Nanobody design against an IrrE N-terminal-like domain-containing protein from Ruminococcus

Target sequence: MSYISELVQSITAKYGTSSPFEICEAAGVMLMTEPLGSLKGLFTFVADSPVIILSPQTEREDRLLTCAHELGHFFLHSDIARENCLKEFEIFNMKDKVEYEANVFAAHLLIDEDEMMGYLREGSDVYETAMRLRVDPILLNLKLTELNSMGYRFDTGWTGTRLFV

Starting nanobody, numbered sequentially along the chain: DVQLVESGGGVVQPGGSLRLSCVASGYTGGFRLAGWYRQAPGKEREKVAHISSSGVTDYADSAKGRFTISRDESKNTVYLQMNSLRPEDTAAYYCRATFRGSYDAYWGQGTLVTVSS

All structures and changes in binding described here come from prediction, not measurement.

1. The starting nanobody is the first template, the best design so far against which a variant is compared. This variant has two edits, S to R at position 54 in CDR2 and R to K at position 96 in CDR3. In the template, S54 only grazes the target's Q9, while R96 hydrogen bonds to the backbone of the target's G16. Predicted binding is reduced, and the template stays. The variant has no reliable placement on the target, so its contacts cannot be read. Arginine may be too bulky at 54, or lysine may replace the longer arginine poorly at 96; the paired edits leave both possibilities open.

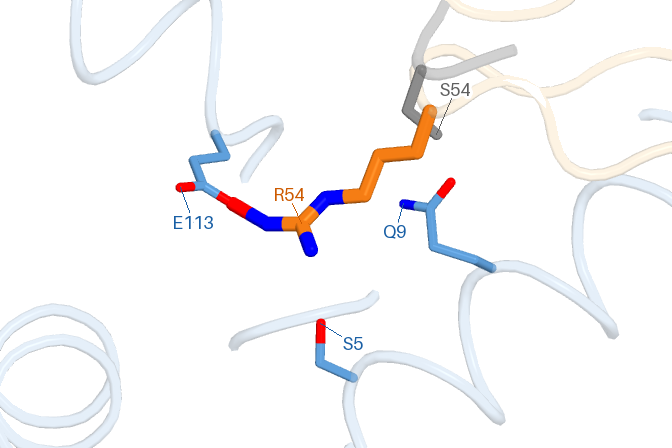
S to R at position 54, near target S5, Q9 and E113, with the old side chain in gray, the new one in orange and target residues in blue. Dashes in these pictures mark polar contacts in a single prediction; the discussion ignores those that don't recur across predictions.

2. The edits are R to Y at position 32 in CDR1 and H to E at position 50 in CDR2. R32 hydrogen bonds to the target's S18. H50 hydrogen bonds to the target backbone at A13, K14 and G16, and lies against A13, Y15 and G16. The modelled interaction gets much weaker, and both edits are dropped. No dependable complex emerges. Glutamate normally cannot donate hydrogen bonds and might be repelled by backbone carbonyls, though the loss of R32 could also contribute.

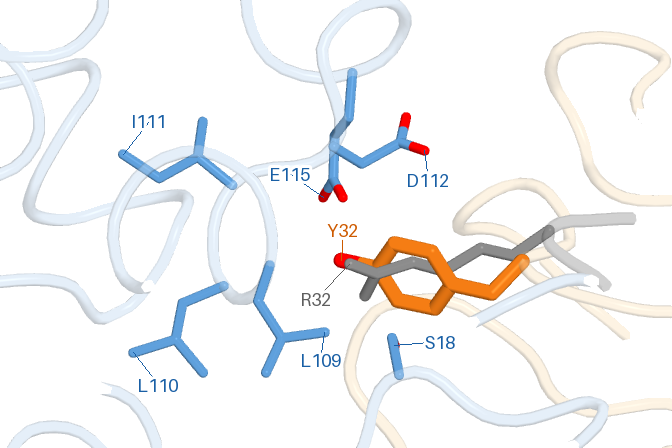
R to Y at position 32, with the variant laid onto the earlier pose beside target S18, L110, D112 and E115.

3. A single edit, V to A at position 56 in CDR2, shortens a side chain that rests on the target's helical residues Q9 and A13. Predicted binding is greatly reduced, so V56 stays. The variant's position on the target is uncertain. Alanine probably leaves too little nonpolar surface against the helix, and it may also support the nanobody's strand less well than a branched valine.

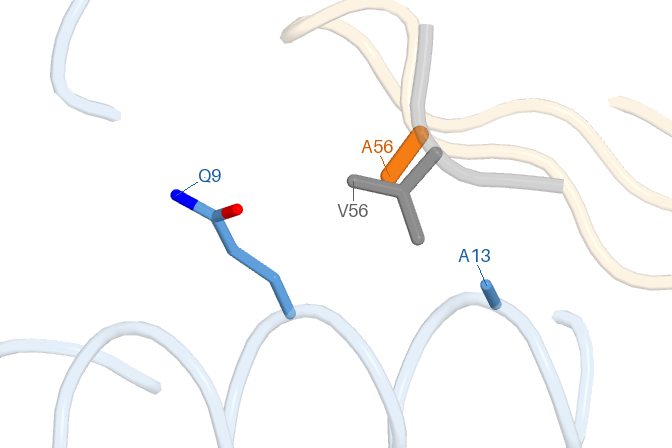
V to A at position 56, with target Q9 and A13.

4. This variant changes Y to E at position 103 in CDR3. The tyrosine lies against the target's S18 and S19 and hydrogen bonds to the backbone of L110. Predicted binding is essentially unchanged, and the template is kept. E103 makes only a glancing contact with the target's R134, and the nanobody's L33 loses touch with the target's G16. The tyrosine's contacts appear dispensable here, or a weak attraction to R134 may offset their loss.

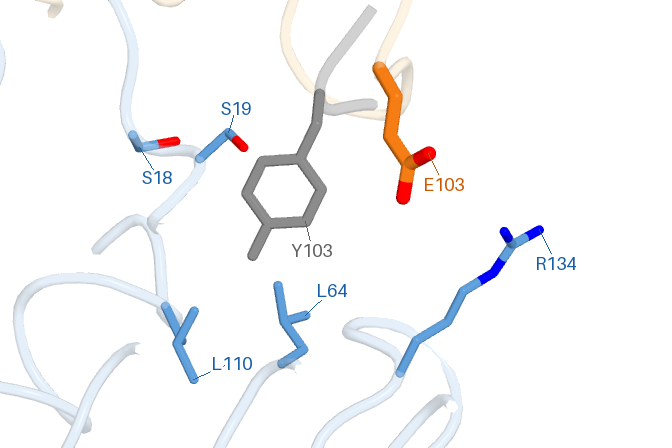
Y to E at position 103, with target S18, S19, L64, L110 and R134.

5. Two edits come together, V to F at position 56 and R to S at position 100 in CDR3. V56 touches the target's Q9 and A13, and R100 forms salt bridges with its D112 and D114. The modelled interaction is about as strong as before, and neither edit is carried forward. The nanobody, however, sits in a different pose. F56 lies among the target's L7, S10, I11, K14, Y15 and F75, while S100 just brushes M94 and E101. Burial of the aromatic ring may make up for the lost salt bridges, but this does not show that the original pose tolerates either edit.

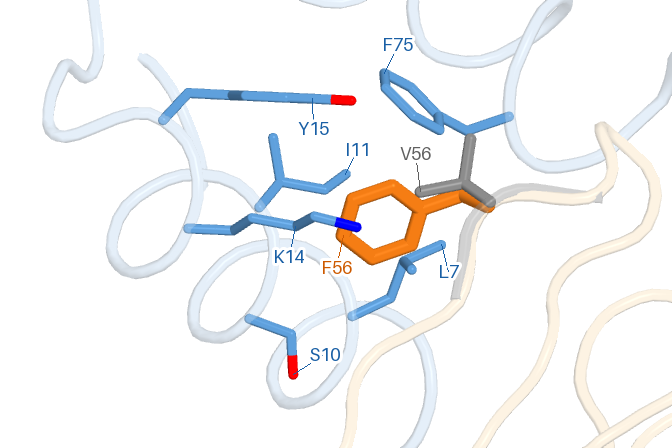
V to F at position 56, with the old binder laid onto the new pose among target L7, S10, I11, K14, Y15 and F75.

6. Here the edits are R to W at position 32 and D to P at position 58 in CDR2. R32 hydrogen bonds to the target's S18, and D58 sits against its A13 and K14. Predicted binding is sharply reduced, and the template stands. The prediction settles on no trustworthy arrangement. Tryptophan puts a large, uncharged ring near acidic target residues, and proline may distort the nanobody's strand, so either could be responsible.

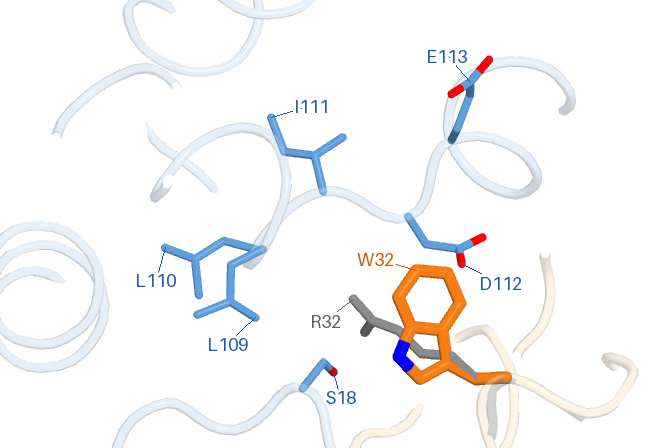
R to W at position 32, with the variant laid onto the earlier pose near target S18, L110, D112 and E113.

7. This variant combines G to L at position 29 in CDR1 with S to T at position 52 in CDR2. Neither original residue has a lasting contact with the target. Predicted binding is greatly improved, and the variant becomes the template with both edits. T52 hydrogen bonds to the target's Q9 and rests on A13, while the nanobody's S53 gains a hydrogen bond to the target's D112. L29 still makes no consistent contact. Threonine's extra methyl group plausibly fills space against the helix, but replacing a flexible glycine could also steady CDR1, so neither edit can take the credit alone.

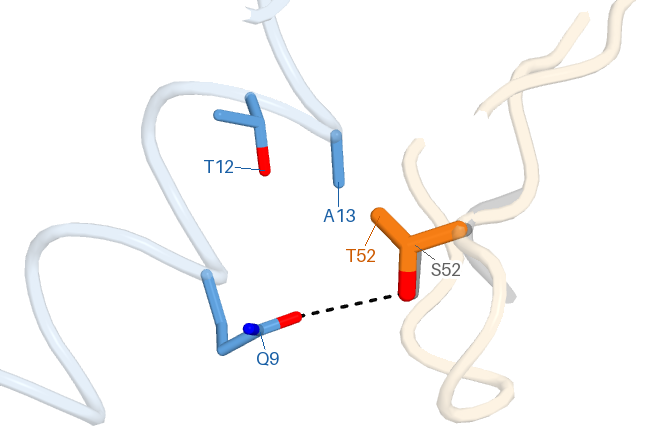
S to T at position 52, with target Q9, T12 and A13.

8. The edit is H to Q at position 50. The histidine hydrogen bonds to the target backbone at A13, K14 and G16, where a helix gives way to a loop, and fits against A13, Y15 and G16. The modelled interaction becomes far weaker, so H50 is retained. No credible pose is found. Glutamine can both donate and accept hydrogen bonds, which suggests that polarity is not enough and that this site needs the shape and rigidity of the histidine ring. That reading also fits the glutamate in variant 2.

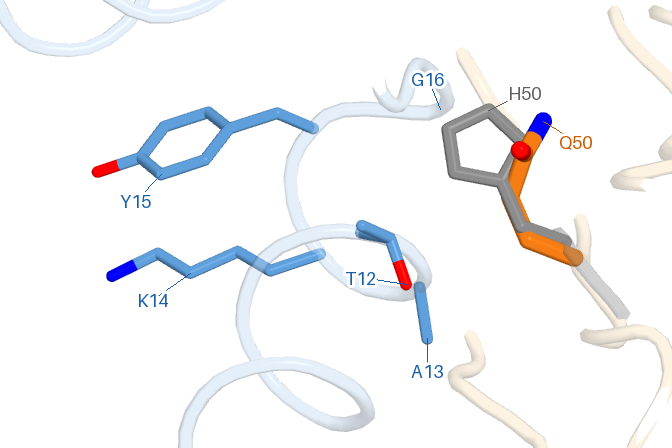
H to Q at position 50, with target T12, A13, K14, Y15 and G16.

9. In CDR1, the edit is L to N at position 33, where leucine touches the target's T12, G16 and T17. Predicted binding is improved, and N33 enters the template. Asparagine keeps the contacts with G16 and T17 and adds a hydrogen bond to S18. The nanobody's T52 now reaches the target's T12, although its S54 loses a hydrogen bond to the target's Q9. A more compact side chain may fit this loop better and leave room for T52; how much the new hydrogen bond contributes is unclear.

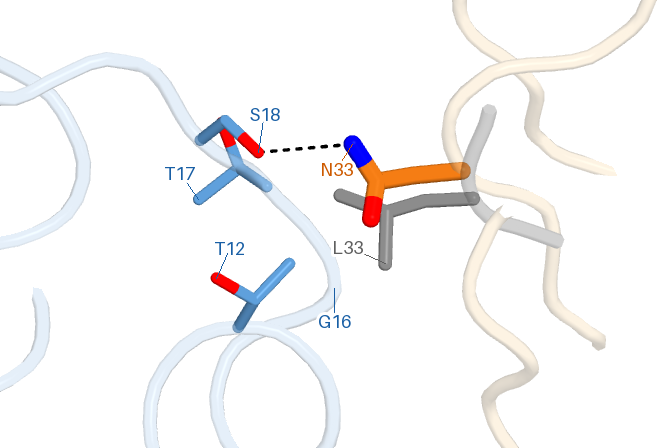
L to N at position 33, with target T12, G16, T17 and S18.

10. The variant carries S to K at position 53 in CDR2 and Y to N at position 103. S53 hydrogen bonds to the target's D112, and Y103 in this template lies against S18, S19 and L64. The modelled interaction gets much weaker, and the edits are discarded. The nanobody cannot be placed with any certainty. Lysine complements aspartate in charge but may be too long for a space that suits serine. The tolerance of position 103 in variant 4 points toward position 53, but that involved a different residue and template.

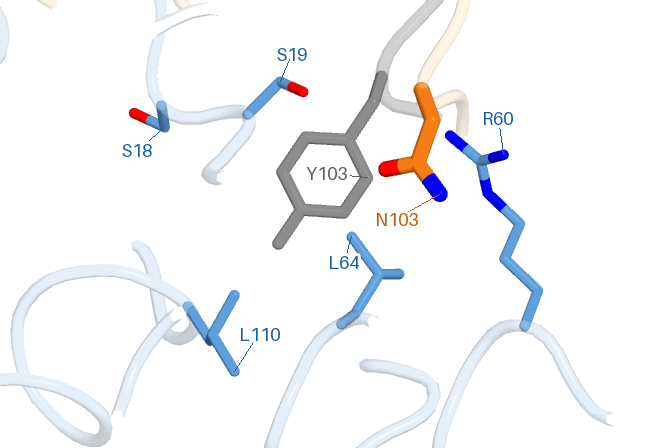
Y to N at position 103, with the variant laid onto the earlier pose near target S18, S19, R60, L64 and L110.

11. The edit N to V at position 33 replaces a residue that contacts the target's G16 and T17 and hydrogen bonds to S18. Predicted binding stays about level, and the template keeps N33. Valine holds the G16 and T17 contacts, and the neighboring R32 takes over hydrogen bonding to S18. The nanobody's T52 and S54 also gain hydrogen bonds to the target's Q9. Position 33 therefore seems to depend more on compact size than on polarity, at least when other residues can compensate.

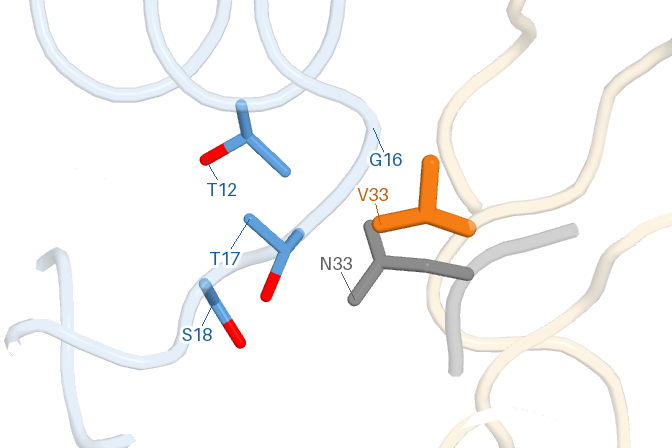
N to V at position 33, with target T12, G16, T17 and S18.

12. The edit is T to I at position 52, where threonine now rests on the target's T12 and A13. The modelled interaction gets stronger, and this variant becomes the template. I52 spans Q9, T12 and A13. The nanobody's S54 regains its hydrogen bond to the target's Q9, while its V56 loses contact with A13. Isoleucine keeps threonine's branching but is larger and has no hydroxyl, so the gain likely comes from better nonpolar coverage of the helix face.

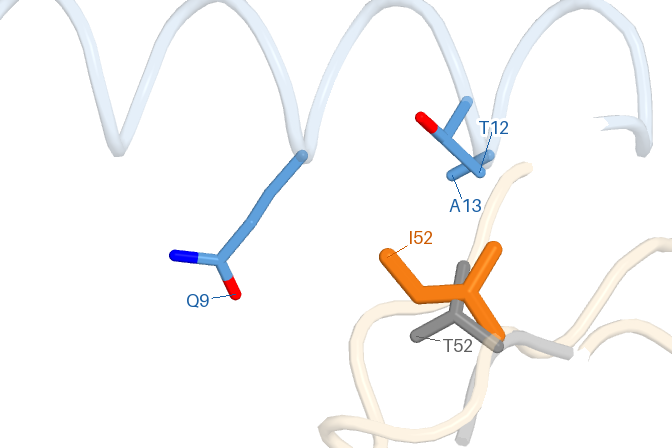
T to I at position 52, with target Q9, T12 and A13.

13. This variant pairs S to Y at position 53 with Y to K at position 103. The serine hydrogen bonds to the target's D112, and the original tyrosine touches S18, S19 and L64. Predicted binding is strongly reduced, and neither edit is kept. Y53 only skims the target's Q9, T12 and D112, and K103 finds no stable partner. The nanobody's R32 switches its salt bridge from the target's E115 to D112, and its N33 comes away from the target's G16 and T17. A bulky residue at 53 may push the surfaces apart, in line with variant 10, but position 103 changes in both, so the cause remains unresolved.

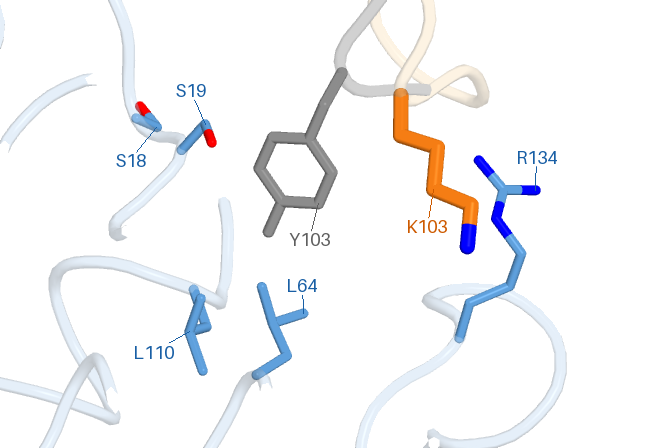
Y to K at position 103, with target S18, S19, L64, L110 and R134.

14. The edit N to V at position 33 is now made in the template containing I52. As before, N33 touches the target's G16 and T17 and hydrogen bonds to S18. Predicted binding is effectively unchanged, and N33 remains. Valine contacts only G16 this time, and the nanobody's R32 again picks up the hydrogen bond to S18. The repeated exchange suggests that either nanobody residue can serve as the partner for this target serine.

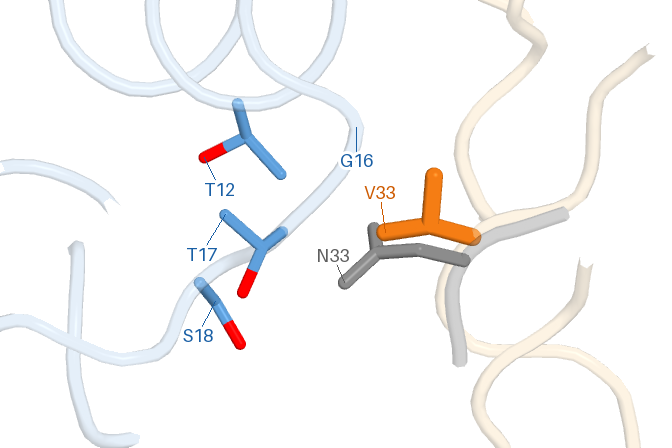
N to V at position 33 in the I52 template, with target T12, G16, T17 and S18.

15. The edit is R to M at position 96. In this template the arginine hydrogen bonds to the backbone of the target's G16 and forms a salt bridge with E22. The modelled interaction is far weaker, so R96 stays. The variant has no well-defined pose. Methionine is long and flexible but lacks the charge and hydrogen bond donors that those contacts need, which probably explains the loss. Variant 1 hints that even lysine may not suffice, though its second edit prevents a firm conclusion.

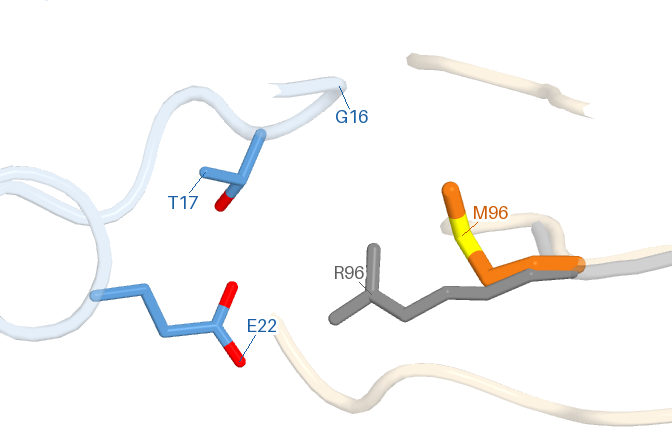
R to M at position 96, with the variant laid onto the earlier pose beside target G16, T17 and E22.

The best design overall is variant 12. It differs from the start by G to L at position 29, L to N at position 33 and S to I at position 52. Its predicted binding is greatly improved over the start, and its interface is modelled with confidence.

Final sequence: DVQLVESGGGVVQPGGSLRLSCVASGYTLGFRNAGWYRQAPGKEREKVAHIISSGVTDYADSAKGRFTISRDESKNTVYLQMNSLRPEDTAAYYCRATFRGSYDAYWGQGTLVTVSS

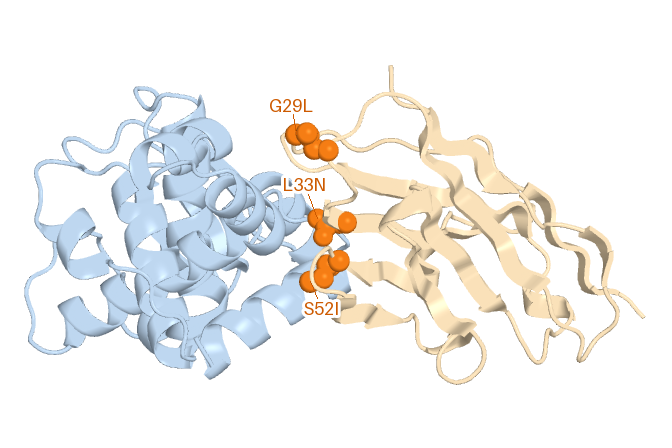
The whole final complex, with the target in pale blue, the binder in pale orange and the side chains that differ from the start as orange spheres.

The predictions favor a binder that covers the target's helix face at Q9, T12 and A13 with branched nonpolar side chains, here I52 and V56. Where that helix ends, they favor H50 against the target backbone at A13, K14 and G16, and R96 reaching the target's G16 and E22. Position 33 suits a compact residue along the target's G16 to S18 loop, with asparagine and valine about equal.

The binder's R32 and R100 meet the target's acidic D112, D114 and E115, its S53 and S54 hydrogen bond to D112 and Q9, and its K47 and D58 contact the target around K14. None of these is edited alone, and neither is position 29, so their individual importance is less certain. Y103 covers the target's S18, S19 and L64, but glutamate is tolerated there in the starting design.

The clearest things to avoid, by these predictions, are alanine at 56, glutamine in place of H50 and methionine in place of R96. Large residues at 53 and 54, aromatic residues at 32 and proline at 58 also deserve caution, though that evidence comes only from paired edits.